The target was a ferritin-like diiron domain-containing protein from the FCB group of bacteria: MNTTNLLHDARAAEKEQALFYRALAALAEERGDTALSERLNGLHADEQHHLSRLTARLVELNEPLADLSHVASPAVELGEWESVAQVREADEIARYEMLLAQDIDADTRAMIESFLEAERAHERELGGKWMDA

The starting design was a 66-residue minibinder: SLEEIIREERRVERKFRIFKRYLKKYYGARNEADVLAIIKADPQLRDVYYAYVYRIAELRELRRRQ

In silico complex, binder last:
Amino acid sequence: MNTTNLLHDARAAEKEQALFYRALAALAEERGDTALSERLNGLHADEQHHLSRLTARLVELNEPLADLSHVASPAVELGEWESVAQVREADEIARYEMLLAQDIDADTRAMIESFLEAERAHERELGGKWMDA
Amino acid sequence: SLEEIIREERRVERKFRIFKRYLKKYYGARNEADVLAIIKADPQLRDVYYAYVYRIAELRELRRRQ
């Protein structure tokens, strides 16, 4: 597996994930649920941060950037959104674990480790709060 | 330490120069005005540009306070 290809895949996946949380935040705002909208905007901001960091890293590695303007926003609904989000977070965790299994440079490794920690925190919050209630 | 802050500032400035050279290579940027036009049209590149700008500003402020 080409490590650079995995980074490009991760960047595209982060774009889709950012669109996912943005779409949910818009639905929450539409129904007047400000607390939920703010929570979802926070998750969206975290994914946008990861997208920006991956973009910068690919630039630093002198990789041409794919045009992501055409990435489709996932279909979303507020019913059971936490369960759907938890599955998506697990997919991101698996992707970053696969990257860390590769022979990657120290700067890339540090970046991916920080992303993995963040996604694990997201997954725990989605599962733990849901399950505890 | 002051030495660590200066070293990090120079590292980030180097990465910012790499970013601008990347825009020259792949987007045909010839000057700062071209850079600004390119990032206006591409939000992902815009986010990268300002992340460098903000990080450099932050490090310069930290150095000033040492």

The site on the target comprised a helical surface (R11, K15, Q48, L51, S52, T55, A56, V59 and E60) and the adjoining loop (N62, E63, P64, L65 and L68). All structures and binding outcomes described here were computed, and none was measured.

In the starting model, the binder's first helix laid F19 against target V59, Y22 across V59 and the loop, and Y26 against P64. Binder K15 formed a salt bridge with target E60, though close to the like charge of target R57, and binder R11 paired with target D107. From the third helix, Q44 rested on target L51, V48 covered T55 and A56, and Y52 hydrogen-bonded to E60. Each mutant was made from the best design so far, the incumbent, and compared with it.

## Mutant 1: Q44M

The binder carrying Q44M roughly matched the starting design in predicted binding. Methionine replaced a polar amide on the third helix with a flexible hydrophobic chain, which lay against target L68 instead of L51. Elsewhere, binder Y22 lost its packing with target L65, and binder Y26 with P64. Gains and losses may have cancelled, and the change was not kept.

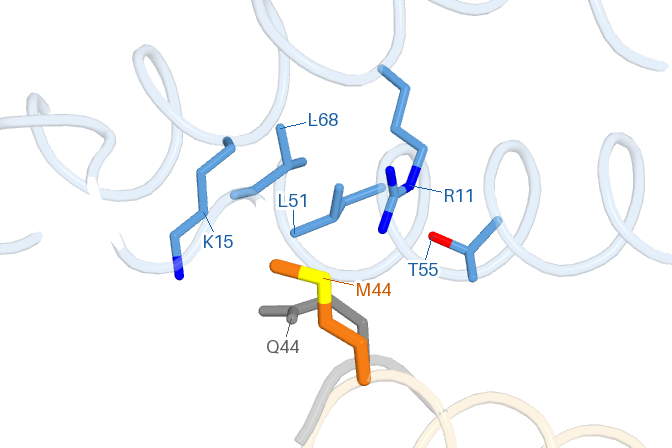
Q44M, with the old side chain in gray, the new one in orange and target R11, K15, L51, T55 and L68 in blue. These views use one predicted model apiece and draw its polar contacts as dashes; the text goes by what most predictions agree on, which may be fewer bonds.

## Mutant 2: Y52K

Swapped into the incumbent, Y52K boosted predicted binding. On the third helix, tyrosine's hydrogen bond to target E60 gave way to a salt bridge from lysine, and binder Y26 gained a hydrogen bond to the backbone of target N62. A positive charge plausibly suited the acidic E60 better than a neutral hydroxyl in this setting. This mutant became the incumbent.

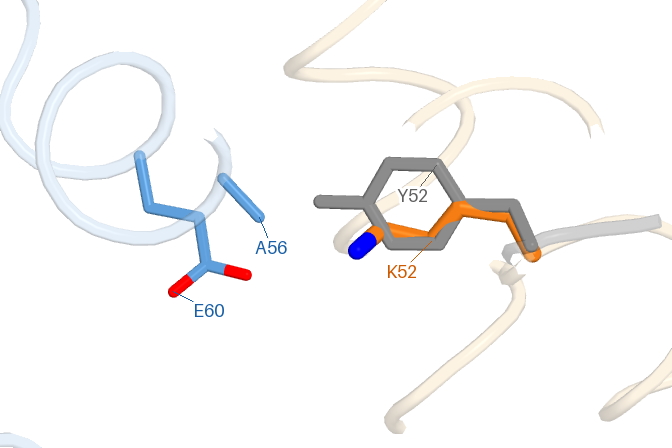
Y52K beside target A56 and E60.

## Mutant 3: K52V

Following K52V, the target was predicted to be bound far more weakly. Where lysine had paired with target E60, valine left the binder without a reliable placement, so no new contacts could be read. Valine is short, has no polar group to offer a carboxylate and is less comfortable in a helix, any of which could have contributed. K52 stayed.

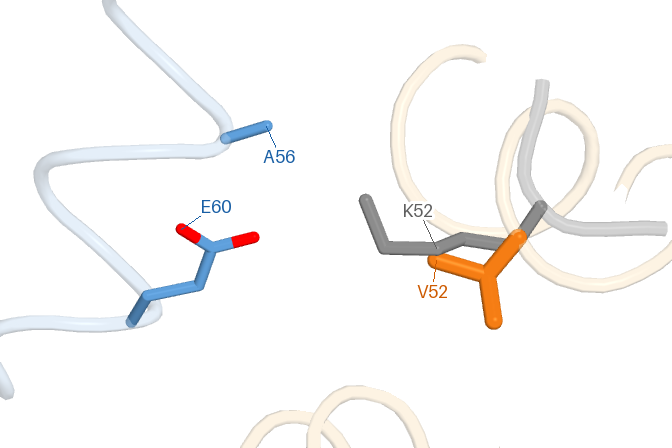
K52V beside target A56 and E60.

## Mutant 4: Y26H

By prediction, Y26H made binding stronger. Tyrosine on the first helix had leaned on target P64 and hydrogen-bonded to the backbone of N62. Histidine gave up the proline contact but still formed a hydrogen bond with N62. Its smaller, polar ring may have fitted this edge of the loop, although the contacts alone did not explain the gain. H26 was carried forward with K52.

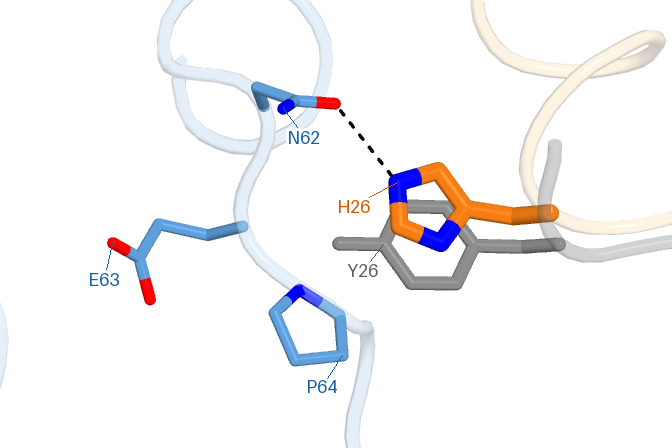
Y26H with target N62, E63 and P64.

## Mutant 5: K52Y

The change K52Y restored the original tyrosine, and the computed outcome was a decline in binding. In the incumbent's model, K52 now only grazed target A56 and E60. Tyrosine recovered its hydrogen bond to E60, and binder Q44 gained contact with target L68, so the visible contacts did not account for the loss. Charge attraction, which acts beyond direct contact, may have favored lysine here. K52 was retained.

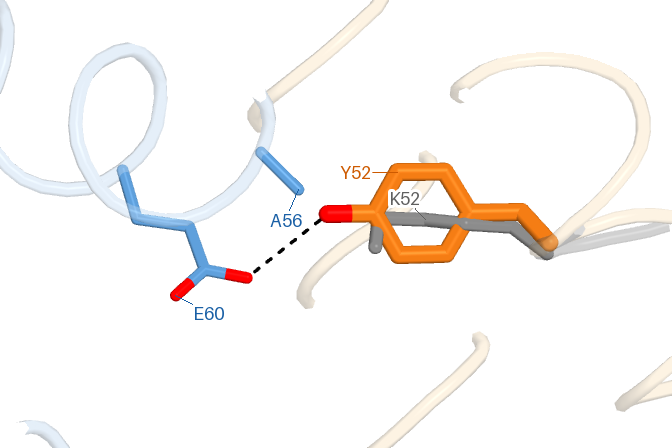
K52Y near target A56 and E60.

## Mutant 6: Q44E

The binder carrying Q44E far outperformed the incumbent in predicted binding. Glutamine had by this point been hydrogen-bonded to target R11. Glutamate instead formed a salt bridge with target K15 and settled against L51 and L68, while binder D47 gained a hydrogen bond to target Q48.

The two side chains are nearly the same size, which pointed to charge as the cause. This part of the target sets basic residues beside leucines, and glutamate could offer its carboxylate to the former and its methylene groups to the latter. E44 joined H26 and K52 in the incumbent.

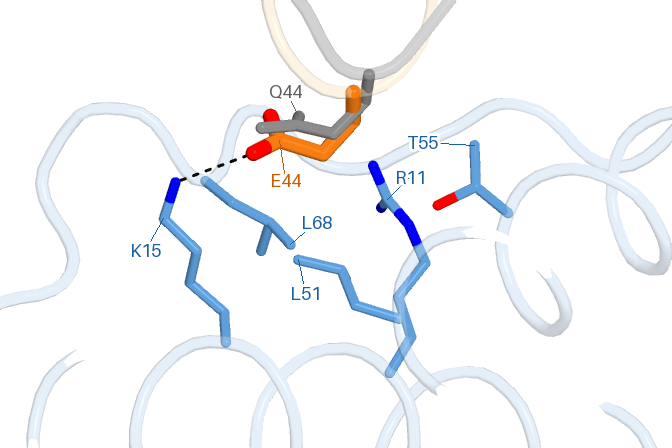
Q44E among target R11, K15, L51, T55 and L68.

## Mutant 7: A51G

Introduced into the third helix, A51G left predicted binding essentially unaltered. Alanine had only brushed target S52, and glycine made no consistent contact. The methyl group apparently contributed little, and glycine's tendency to loosen helices carried no evident cost. The incumbent kept A51.

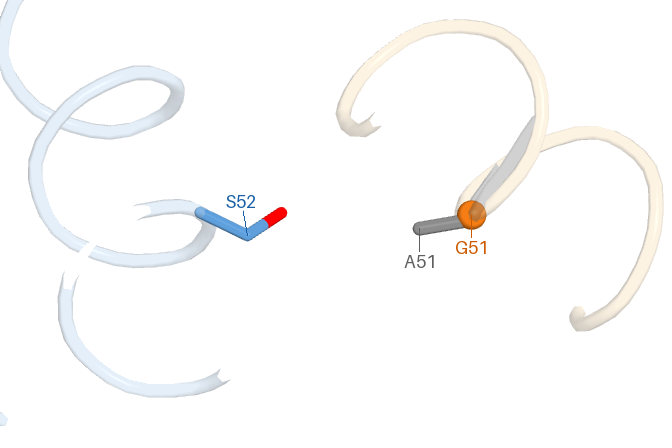
A51G next to target S52.

## Mutant 8: Y22E

After Y22E, the target was expected to be bound far less well than by the incumbent. Tyrosine had spread from the first helix across target V59, N62, E63 and L65 and hydrogen-bonded to the backbone of E63. With glutamate, no trustworthy arrangement of the complex emerged. Losing the broad ring probably removed an anchor, and a negative charge near target E60 and E63 may have added repulsion. Y22 stayed.

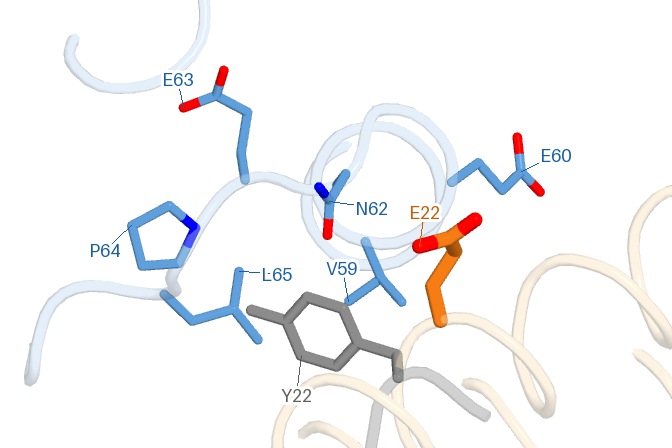
Y22E with target V59, E60, N62, E63, P64 and L65.

## Mutant 9: K52Y

In a binder that now contained E44, K52Y was predicted to make binding little different. The local exchange was the same as before: lysine's marginal contact with target A56 and E60 became a tyrosine hydrogen bond to E60. Yet the earlier penalty did not recur, perhaps because E44 had made the interface less dependent on position 52. A substitution's effect can depend on the design that receives it. K52 remained.

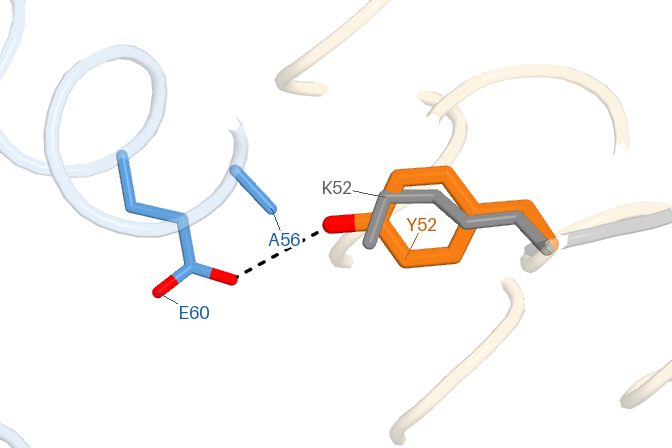
K52Y alongside target A56 and E60.

## Mutant 10: Q66S

The change Q66S was made at the binder's C terminus, and computed binding stayed about level. Neither glutamine nor serine engaged the target consistently from this loop position, so exchanging one polar group for another presumably left the interface alone. The change was not adopted.

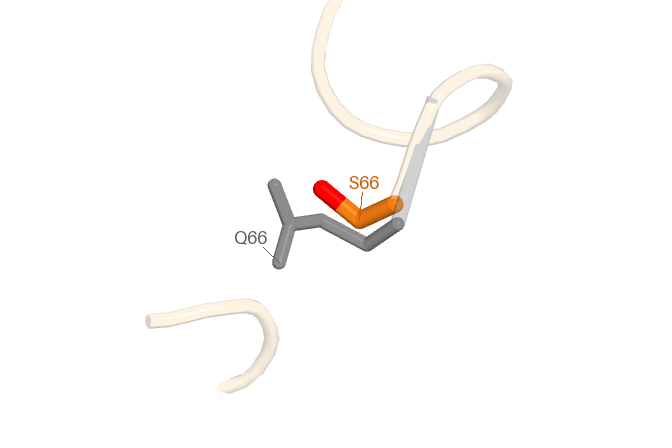
Q66S, with no target residue near enough to be drawn.

## Mutant 11: R21A

The binder carrying R21A was on a par with the incumbent in modelled binding. Although position 21 directly preceded Y22, neither arginine nor alanine held a contact with the target. Successive side chains in a helix point about 100 degrees apart, so sequence neighbors can have very different roles. R21 was kept.

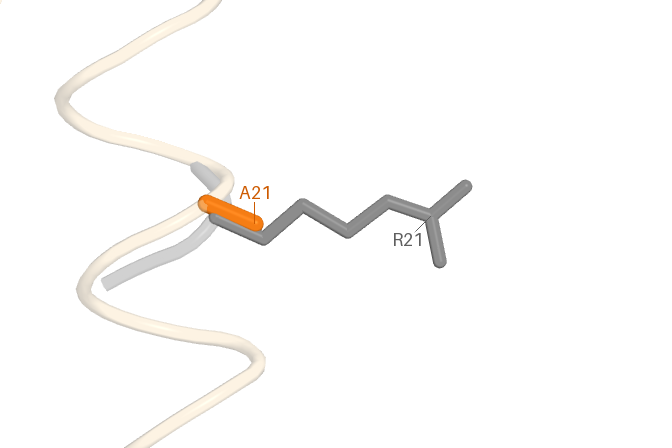
R21A, with no target residue within drawing range.

## Mutant 12: L45F

Placed in the incumbent, L45F severely impaired predicted binding. Leucine on the third helix had scarcely reached target L65, whereas phenylalanine pressed against it. However, binder Y22 lost its own contact with L65, and binder E44 lost its salt bridge to target K15. Binder R11 and K15 both gained salt bridges with target D107, and binder K15 came near the positive charge of target R57.

Such scattered effects suggested that the larger ring had shifted the binder on the site, trading useful contacts for less useful ones. L45 stayed.

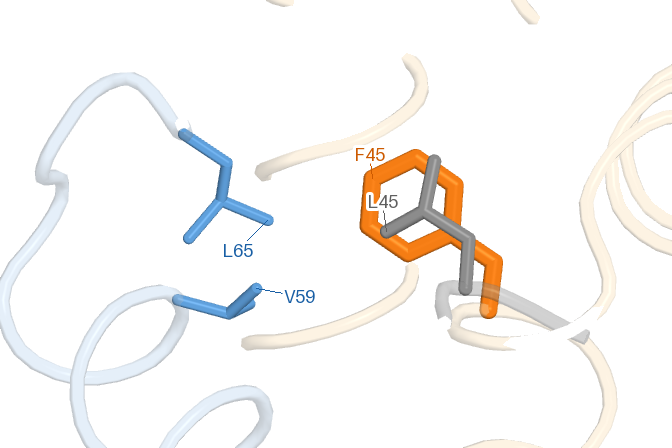
L45F near target V59 and L65.

## Mutant 13: I18R

Following I18R, the target was predicted to be bound less well. Like isoleucine, arginine at this first-helix position only skimmed target E60, and its charge produced no salt bridge. Binder K15 lost its packing against E60, while binder H26 gained contact with target P64. Arginine may have disturbed the binder's K15, a like charge one turn away. The change was dropped.

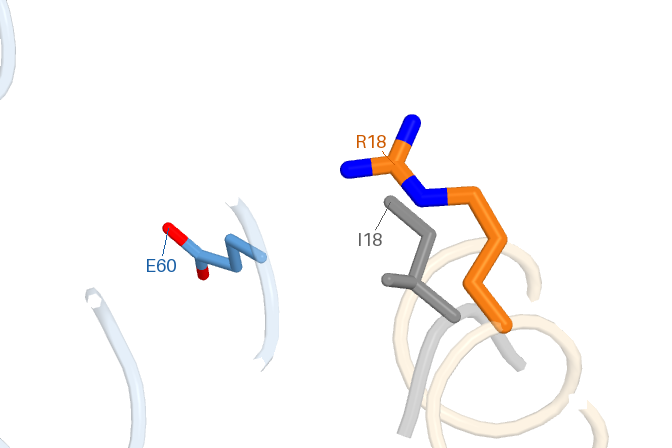
I18R next to target E60.

## Mutant 14: K20L

By prediction, K20L made binding no stronger or weaker to speak of. Neither lysine nor leucine made a lasting target contact from this position on the first helix. With nothing on the target to cover, the added hydrophobic surface presumably had little to contribute. K20 remained.

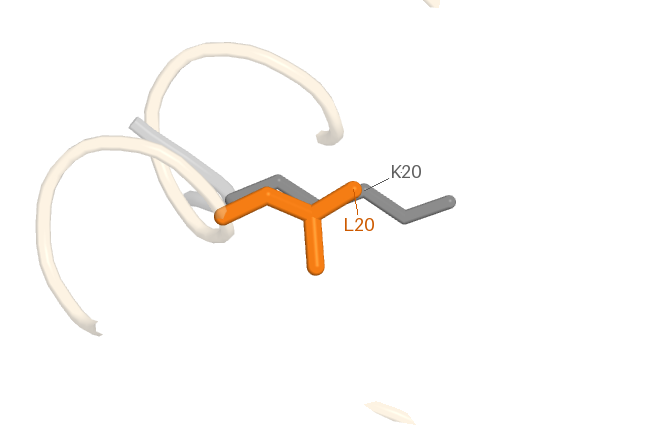
K20L, with no target residue close enough to show.

## Mutant 15: I39A

The change I39A shortened a side chain on the second helix, and the computed outcome was about the same binding. Neither residue had a persistent contact with the target. Trimming an isoleucine can affect a small protein's stability, but this comparison did not settle that question. The incumbent kept I39.

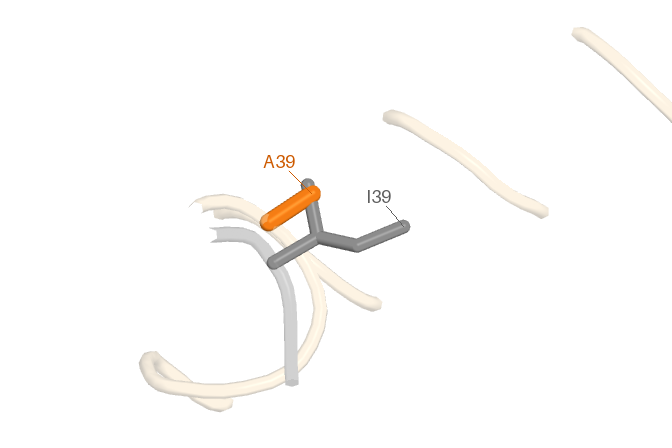
I39A, with no target residue near enough to appear.

## Mutant 16: E44Y

The binder carrying E44Y underperformed the incumbent in predicted binding. Tyrosine still lay against target L51 and L68, but the salt bridge to target K15 became a hydrogen bond. Binder D47 lost its hydrogen bond to target Q48, and target L65 gained packing from binder L45 while losing it from Y22. Together with the glutamine and methionine results, this suggested that touching the leucines was not enough and that negative charge set glutamate apart. E44 stayed.

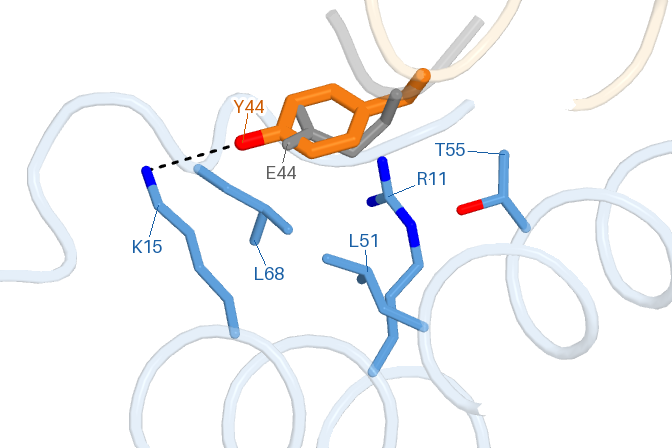
E44Y among target R11, K15, L51, T55 and L68.

## Mutant 17: H26Y

Swapped into the incumbent, H26Y did not appreciably alter predicted binding. In place of histidine's hydrogen bond to target N62, tyrosine again bonded to the N62 backbone and rested on P64. Histidine's earlier advantage was thus not apparent with E44 present, much as had happened with lysine at position 52. H26 was retained.

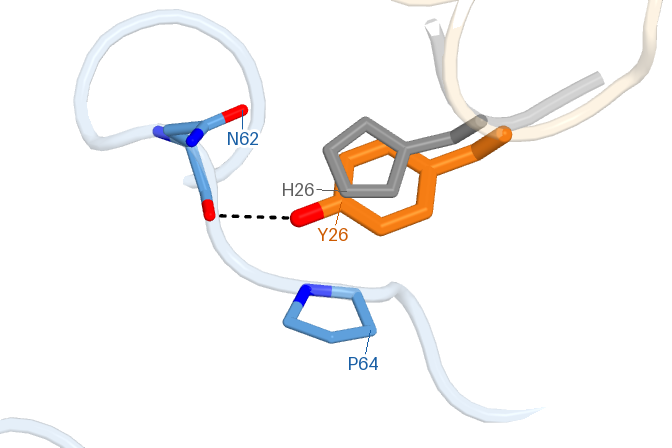
H26Y with target N62 and P64.

## The resulting design

The best design overall was mutant 6, which carried Y26H, Q44E and Y52K and was predicted to bind far better than the start, with a confidently modelled interface.

Its sequence was: SLEEIIREERRVERKFRIFKRYLKKHYGARNEADVLAIIKADPELRDVYYAKVYRIAELRELRRRQ

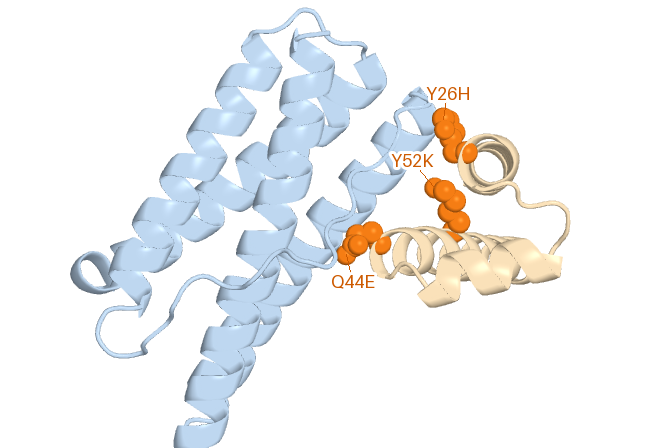
The whole final complex, with the target in pale blue, the binder in pale orange and the side chains changed by Y26H, Q44E and Y52K as orange spheres.

## What the target wanted

The predictions favored a binder that held both the target's loop and its helical surface. At the loop, they favored tyrosine at binder position 22, with a broad ring for packing and a hydrogen bond to the target backbone. On the helical surface, they favored glutamate at position 44, paired with target K15 and lying over L51 and L68. Binder F19 and V48 supplied hydrophobic packing, binder K15 paired with target E60, and binder D47 hydrogen-bonded to target Q48, although these positions were never varied.

Preferences were softer at binder position 26, where either ring could hydrogen-bond to target N62, and at 52, which suited a long side chain with a positive or hydrogen-bonding tip near target E60. Histidine and lysine each helped when introduced, but once E44 was present either could singly revert to tyrosine at little predicted cost. Binder positions 20, 21, 39, 51 and 66 tolerated the one change tried at each.

The predictions argued against an acid at binder position 22, valine at 52, a bulky ring at 45, arginine at 18 and a neutral replacement for E44. They also gave reason to distrust any new contact that came at the expense of those already made by Y22 and E44.